Scientist: A proline in one of the target's loops has three nanobody side chains resting against it. The target is a transcriptional regulator from Actinomycetes, possibly just one domain.

Target sequence: MSITFQPSDLFEGELDKSLLGPPLADVIGKEIPTRMAIPFTSDDSRILSGVWEADPGLSRWEFLERGEAIHVLEGRMVVTEDGGEPVSVEAGTSAIFPIGWQGTWEIHERIRKFFVIFTR

Starting nanobody: QVQLQESGGGLVQAGGSLRLSCAASGSETSFEGMGWYRQAPGKQREFVAISAGRNNYYAGSVKGRFTISRDNAKNTVYLQMNSLEPEDTAVYYCNVYYLLRNYWGQGTQVTVSA

Here is the predicted structure of the unmutated complex.
């Protein structure tokens, strides 16, 4: 059976609310409120998919055991892999963070994204 | 399925030390975070320490007294608790974080007498 949802239309009160922090990411400077919903988890828990939202701020991400594919619905950020160049990510952008990706996310406008997280 | 086996709790005098350990099994994957929370009677469960990536993180109330360490080959996390105070009395829960989910042990009692 297919699983369907409207990422852009999800009722905000149904999203899990938290602060960004370890072990997901390490926040640099001010706190970053987040919101998330995960309508799909595969039976073996190796694939998750849903919607994530975060307020502006700077954070460090280390995808050591997982990767993530995203499509940005709202907002804008700059992502910079260690040793690499900054990449602009904004509404309409798809991005893939392969397993092993390490770097920073600098959110300039509140991000809302569809995501798929996967592990090897 | 992640299974967590905790050990090392007990009764200790103020100023003393204990070492907690927690072994995770049931998966060959490496975990994103392994750590400890605690819950005193009548209070909410609170963060103590977590080992995540290349870094260790501590609650302010335990920084400098507790040291977290991790043996990735054994999927085991340790909490060395020094200079224990009666306020450290709580059930200590092992916590493993994997793919946006938290897994919890059954808890081990730590009691610090004055």
């Amino acid at each position: 059976m297919s699983i369907t949802f409207q990422p852009s239309d999800l009722f905000e009160g149904e999203l899990d609310k938290s602060l960004l922090g370890p072990p997901l990411a390490d926040v640099i400077g001010k706190e970053i409120p987040t919101r998330m919903a995960i309508p799909f988890t595969s039976d073996d828990s190796r694939i998750l998919s849903g919607v994530w939202e975060a307020d502006p701020g700077l954070s460090r991400w280390e995808f050591l055991e997982r990767g993530e594919a995203i499509h940005v619905l709202e907002g804008r950020m700059v992502v910079t892999e260690d040793g690499g160049e900054p990449v602009s990510v904004e509404a309409g952008t798809s991005a893939i963070f392969p397993i092993g990706w390490q770097g920073t996310w600098e959110i300039h406008e509140r991000i809302r994204k569809f995501f798929v997280i996967f592990t090897r | 399925q992640v299974q967590l086996q905790e050990s090392g709790g007990g009764l200790v005098q103020a100023g003393g030390s204990l070492r907690l350990s927690c072994a995770a099994s049931g998966s060959e994957t490496s975990f994103e975070g392994m750590g400890w929370y605690r819950q005193a009677p009548g209070k909410q469960r609170e963060f103590v320490a977590i080992s995540a990536g290349r870094n260790n993180y501590y609650a302010g109330s335990v920084k400098g007294r507790f040291t977290i360490s991790r043996d990735n080959a054994k999927n085991t996390v340790y909490l060395q608790m020094n200079s224990l105070e009666p306020e450290d009395t709580a059930v200590y829960y092992c916590n493993v974080y994997y793919l946006l989910r938290n897994y919890w042990g059954q808890g081990t009692q730590v009691t610090v007498s004055a």

How do they meet?

Colleague: Every structure and binding outcome here is a model's prediction, not a measurement. Numbering runs sequentially along each chain, without an antibody scheme. That proline is target Pro23, touched by binder Ile50, Ala52 and Tyr97. Binder Leu100 lies in a hydrophobic patch, and binder Glu32 forms a salt bridge with target Arg66.

Scientist: The first candidate has leucine in place of Glu28 in CDR1, threonine in place of Arg54 and arginine in place of Asn55 in CDR2, and aspartate in place of Asn102 in CDR3. Only Arg54 has steady contacts, pairing with target Glu62 near target Arg60. What happens?

Colleague: Predicted affinity rises, and this becomes the parent sequence, the best so far and the base for further mutations. Thr54 hydrogen-bonds to target Glu62, and Arg55 forms a salt bridge with target Asp26. Leu28 only grazes the target, and Asp102 stays clear. Moving the positive charge away from target Arg60 plausibly helps, though no mutation is isolated.

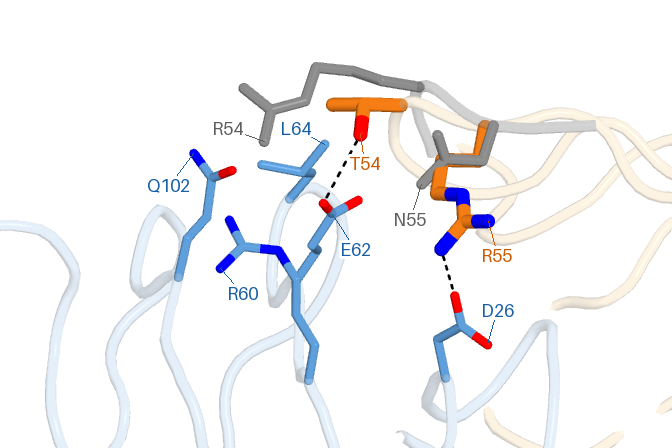
Threonine in place of Arg54 and arginine in place of Asn55 near target Asp26, Arg60 and Glu62, with old side chains gray, new ones orange and target residues blue. These views use one predicted model apiece and draw its polar contacts as dashes; the text follows the consensus of the predictions, so the two can differ.

Scientist: What about histidine in place of Ser30 and valine in place of Gly33, both in CDR1? Ser30 rests on target Glu65, and Gly33 brushes target Pro23.

Colleague: That is a far poorer predicted binder, with no reliable pose. Position 33 may lack room for a side chain, but the histidine could also be responsible.

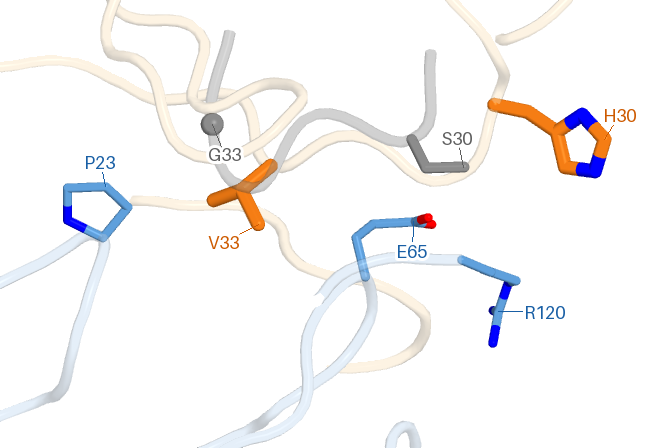
Histidine in place of Ser30 and valine in place of Gly33, with target Pro23 and Glu65.

Scientist: Take lysine in place of Thr54, asparagine in place of Arg55, asparagine in place of Tyr98 and glutamate in place of Leu99. The first two hold target Glu62 and Asp26. Tyr98 touches target Ser45 and Thr119, and Leu99 touches target Arg46, Leu48, Arg66 and Thr119.

Colleague: The modelled interaction gets much weaker, and the placement is uncertain. Disturbing polar contacts while putting a charge against target Leu48 is probably costly.

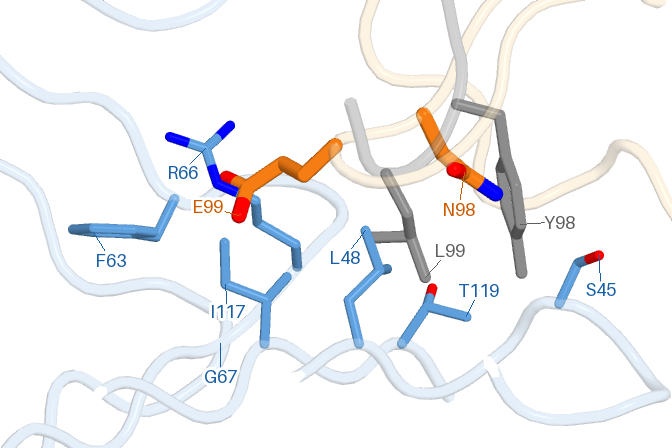
Asparagine in place of Tyr98 and glutamate in place of Leu99, overlaid on the parent pose near target Ser45, Leu48 and Thr119.

Scientist: And lysine in place of Gly53, leucine in place of Tyr57, phenylalanine in place of Tyr97 and glutamine in place of Leu99? Gly53 skims target Glu62 and Leu64, Tyr57 touches target Pro22 and hydrogen-bonds to target Asp26, Tyr97 covers target Pro23, and Leu99 meets target Leu48.

Colleague: It is inferior by the score. The pose shifts, and Lys53 finds no steady partner. Leu57 and Phe97 keep their proline contacts, but the hydrogen bond from position 57 disappears. Gln99 bonds to target Ser45 and keeps only Leu48 of its former partners. The lost contacts probably outweigh the gains.

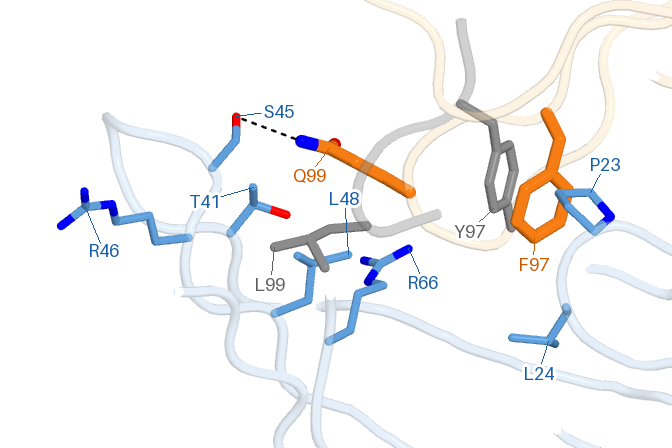
Phenylalanine in place of Tyr97 and glutamine in place of Leu99, with target Pro23, Ser45 and Leu48.

Scientist: Consider threonine in place of Arg55, tryptophan in place of Tyr97, arginine in place of Tyr98 and valine in place of Leu99. Their present partners include target Asp26, Pro23, Ser45 and Leu48, respectively.

Colleague: The set is computed to be strongly unfavorable, and no dependable pose emerges. Threonine cannot form the salt bridge and valine has less reach, but the blame cannot be divided.

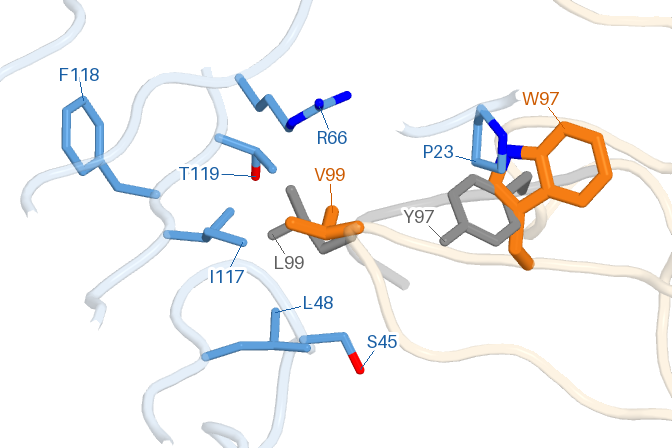
Tryptophan in place of Tyr97 and valine in place of Leu99, with target Pro23, Leu48 and Arg66.

Scientist: How about lysine in place of Ser30, beside target Glu65, and phenylalanine in place of Leu99, against target Leu48 and Arg66?

Colleague: Predicted affinity is about level, so the parent sequence stays. Lys30 touches target Glu65 without a salt bridge. Phe99 keeps leucine's partners and adds target Ser45, Ile47, Ile117 and Phe118. A larger hydrophobic group seems to fit, though the pair brings no clear gain.

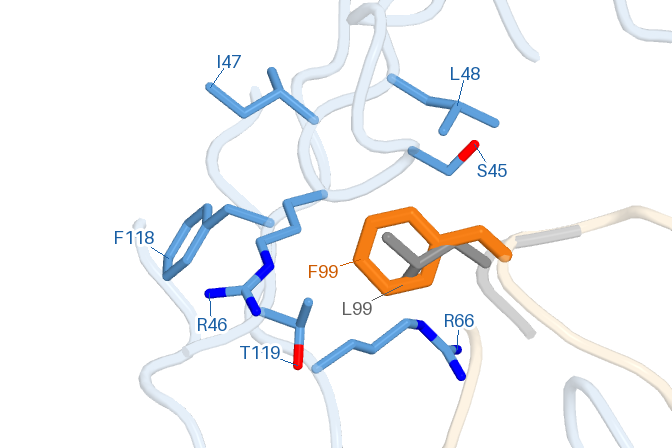
Phenylalanine in place of Leu99, among target Arg46, Leu48, Arg66 and Phe118.

Scientist: Now arginine in place of Ser27, phenylalanine in place of Arg55, proline in place of Tyr97 and isoleucine in place of Leu99. Ser27 has a backbone hydrogen bond to target Arg46, and the others meet target Asp26, Pro23 and Leu48.

Colleague: Predicted affinity falls steeply, with no trustworthy pose. The salt bridge from position 55 is impossible, and proline may distort CDR3.

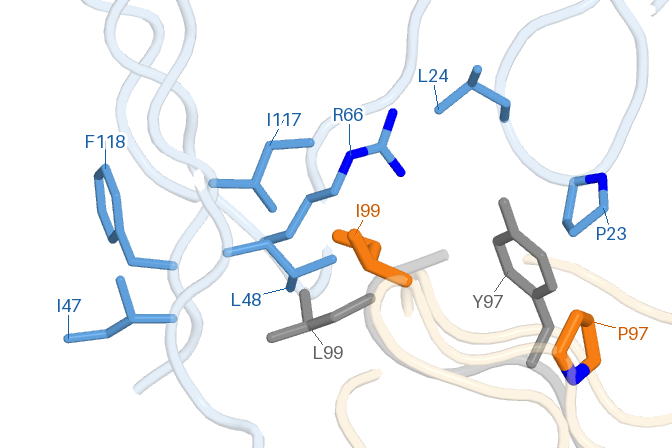
Proline in place of Tyr97 and isoleucine in place of Leu99, overlaid on the parent pose near target Pro23 and Leu48.

Scientist: What of glycine in place of Tyr97, on target Pro23, with arginine in place of Tyr98, on target Ser45 and Thr119?

Colleague: That is far inferior by the score, and the model cannot place it confidently. Glycine leaves no ring to cover the proline, a likely cost, although this pair cannot separate the two mutations.

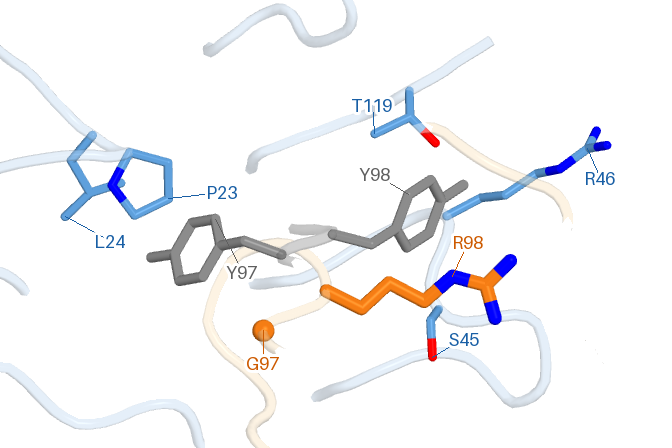
Glycine in place of Tyr97 and arginine in place of Tyr98, with target Pro23, Ser45 and Thr119.

Scientist: Suppose we have lysine in place of Gly33, next to target Pro23, and valine in place of Leu99, on target Leu48.

Colleague: The modelled interaction gets far weaker and has no settled pose. Crowding at 33 or a gap at 99 could explain it.

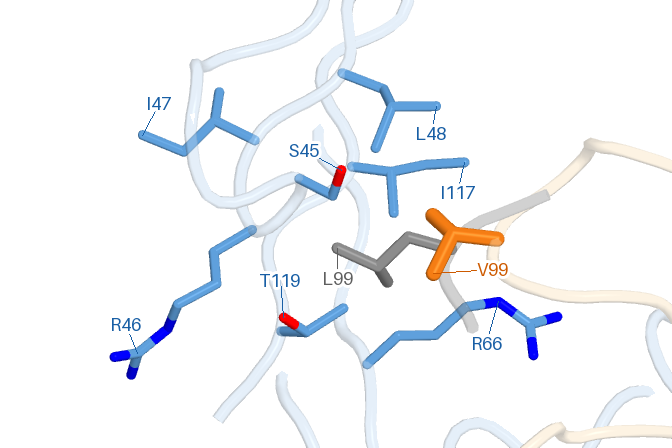
Valine in place of Leu99, with target Arg46, Leu48 and Arg66.

Scientist: At those same contacts, what about leucine in place of Gly33 and glutamate in place of Leu99?

Colleague: It is a much poorer predicted binder, also without a credible pose. Target arginines lie near position 99, but so does target Leu48, which may make a charge hard to accommodate. Leu33 could also crowd the interface.

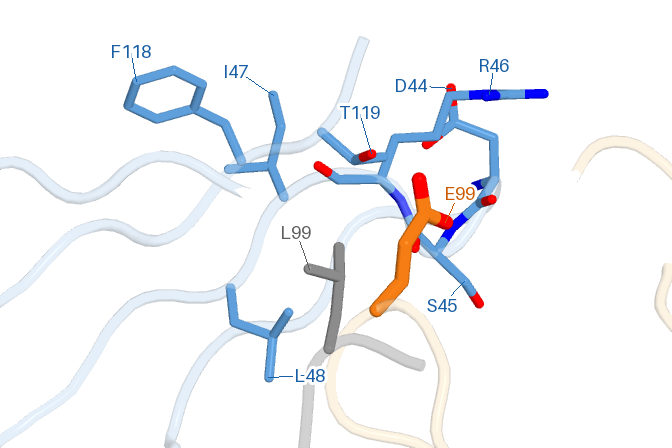
Glutamate in place of Leu99, overlaid on the parent pose near target Arg46, Leu48 and Thr119.

Scientist: Take arginine in place of Tyr98 and tyrosine in place of Leu100. Tyr98 touches target Ser45 and Thr119, while Leu100 lies on target Met36, Ile38, Leu48, Phe115 and Ile117.

Colleague: This is superior by the score and becomes the parent sequence. Arg98 hydrogen-bonds to target Thr119 and the backbone of target Ser45, despite the like charge of target Arg46 nearby. Tyr100 rests on target Leu24, Met36, Ile38 and Ile117, while binder Tyr57 loses its hydrogen bond. The new bonds and the ring's broad face may both help. Arg98's earlier setbacks probably owe much to the accompanying mutations.

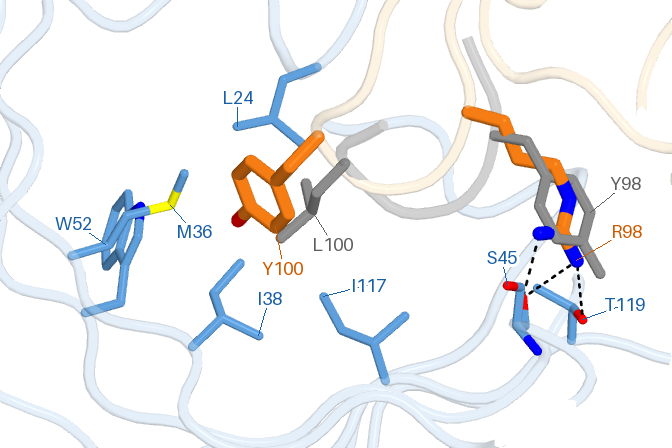
Arginine in place of Tyr98 and tyrosine in place of Leu100, with target Met36, Ser45, Ile117 and Thr119.

Scientist: And serine in place of Gly53, which skims target Glu62 and Leu64, with tryptophan in place of Tyr97, on target Pro23?

Colleague: Predicted affinity falls. Trp97 reaches target Leu24 as well as Pro23, and Ser53 makes only glancing contact. Binder Ser27, Thr54 and Arg98 each lose a hydrogen bond, so the added bulk may nudge the loops out of position.

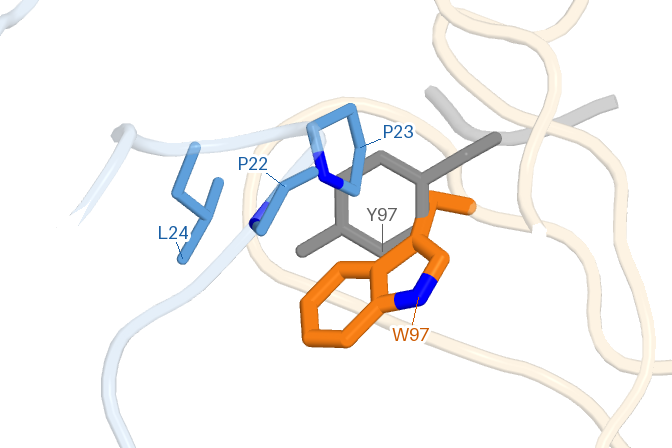
Tryptophan in place of Tyr97, with target Pro22, Pro23 and Leu24.

Scientist: What about histidine in place of Tyr97, over target Pro23, and leucine in place of Tyr100, in the patch around target Met36?

Colleague: The pair is computed to be unfavorable. His97 still touches the proline and Leu100 still occupies the patch, but binder Arg98 loses its bond to target Thr119. One or both tyrosines seem to seat CDR3 better.

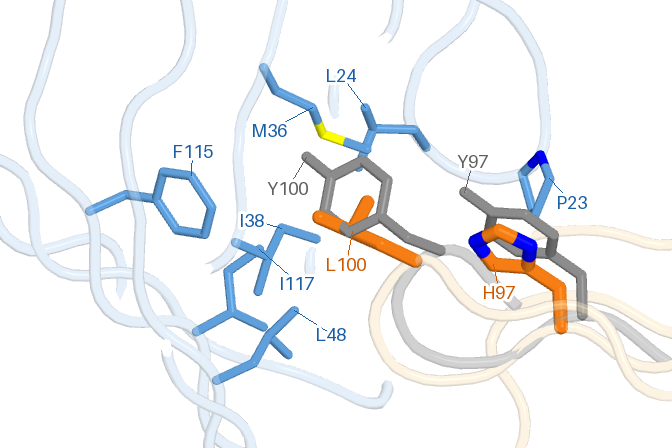
Histidine in place of Tyr97 and leucine in place of Tyr100, with target Pro23, Met36 and Ile117.

Scientist: Consider serine in place of Thr54, bonded to target Glu62, and histidine in place of Tyr57, against target Pro22 and Asp26.

Colleague: The modelled interaction is essentially unchanged, and neither mutation is kept. Ser54 retains both hydrogen bonds but loses the packing, suggesting that the methyl group is secondary. His57 touches target Pro22 and hydrogen-bonds to target Asp26.

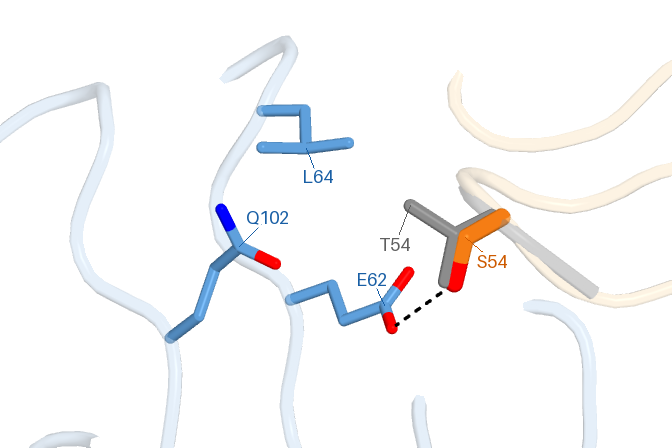
Serine in place of Thr54, with target Glu62, Leu64 and Gln102.

Scientist: How about serine in place of Gly53, near target Glu62, with asparagine in place of Tyr100, on target Leu24, Met36, Ile38 and Ile117?

Colleague: Predicted affinity falls sharply. Ser53 hydrogen-bonds to target Glu65 and Asn100 to target Arg66, but position 100 loses target Leu24 and Ile38, and binder Thr54 loses its backbone bond. New polar contacts apparently cannot pay for uncovering the hydrophobic patch.

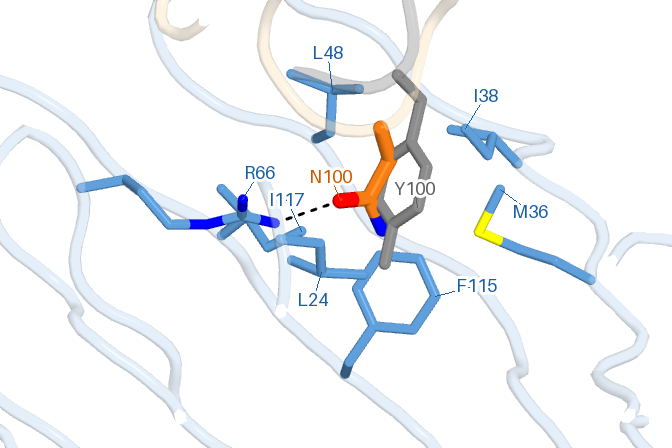
Asparagine in place of Tyr100, with target Leu24, Met36, Ile38 and Arg66.

Scientist: Take tryptophan in place of Phe31, glutamate in place of Gly33, lysine in place of Tyr97 and glutamate in place of Leu99. Phe31 grazes target Glu65, the middle two meet target Pro23, and Leu99 touches target Leu48, Arg66 and Thr119.

Colleague: It is far inferior by the score, with its pose in doubt. Three new charges against largely nonpolar surface are a plausible cause.

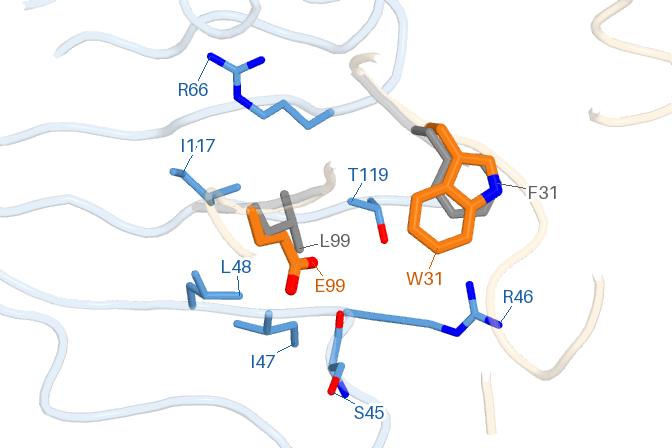
Glutamate in place of Leu99 and tryptophan in place of Phe31, overlaid on the parent pose with target Leu48, Arg66 and Thr119.

Scientist: And glycine in place of Ser30, on target Glu65, with histidine in place of Tyr57, on target Pro22 and Asp26?

Colleague: That is a better predicted binder, and both mutations are kept. His57 touches target Pro22 and hydrogen-bonds to target Asp26. Gly30 hardly reaches the target, and binder Ser27 and Leu28 lose contacts. Since His57 brings no net gain alongside Ser54, the glycine may contribute, but the contacts do not explain how.

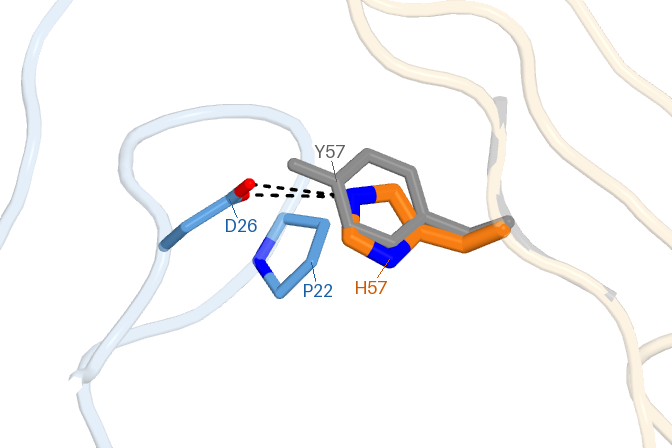
Histidine in place of Tyr57, with target Pro22 and Asp26.

Scientist: Which design leads overall?

Colleague: That one. It is a far better predicted binder than the start, with a confidently modelled interface, and carries Leu28, Gly30, Thr54, Arg55, His57, Arg98, Tyr100 and Asp102.

Final sequence: QVQLQESGGGLVQAGGSLRLSCAASGSLTGFEGMGWYRQAPGKQREFVAISAGTRNHYAGSVKGRFTISRDNAKNTVYLQMNSLEPEDTAVYYCNVYRLYRDYWGQGTQVTVSA

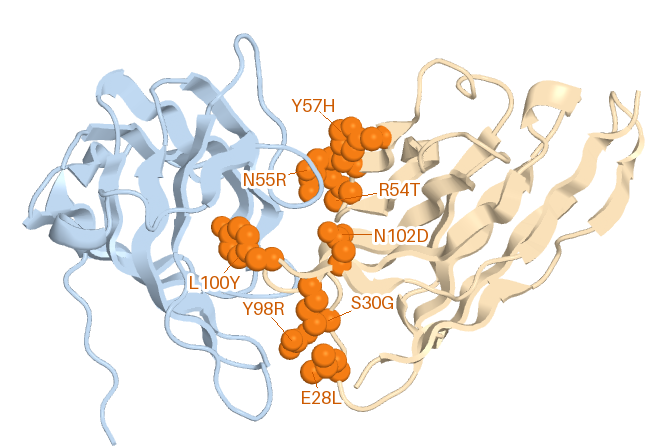
The final complex, with the target pale blue, the binder pale orange and side chains that differ from the start as orange spheres.

Scientist: So what does this target want from a binder?

Colleague: The predictions favor a hydrophobic center supplied by CDR3: tyrosine at 97 over target Pro23, leucine or perhaps phenylalanine at 99 against target Leu48, and tyrosine at 100 on target Leu24, Met36, Ile38 and Ile117. Binder Ile50 and Ala52 help enclose the proline.

Around that center they favor matched polar partners: Glu32 for target Arg66, a small hydroxyl side chain at 54 for target Glu62, Arg55 for target Asp26 and Glu62, His57 for target Asp26, and Arg98 for target Ser45 and Thr119.

They disfavor replacing Gly33 or Gly53, giving up Arg55 or Tyr97, putting polar or beta-branched residues at 99, and putting a small polar residue at 100. Each of those mutations comes with others, so these warnings describe patterns rather than isolated effects.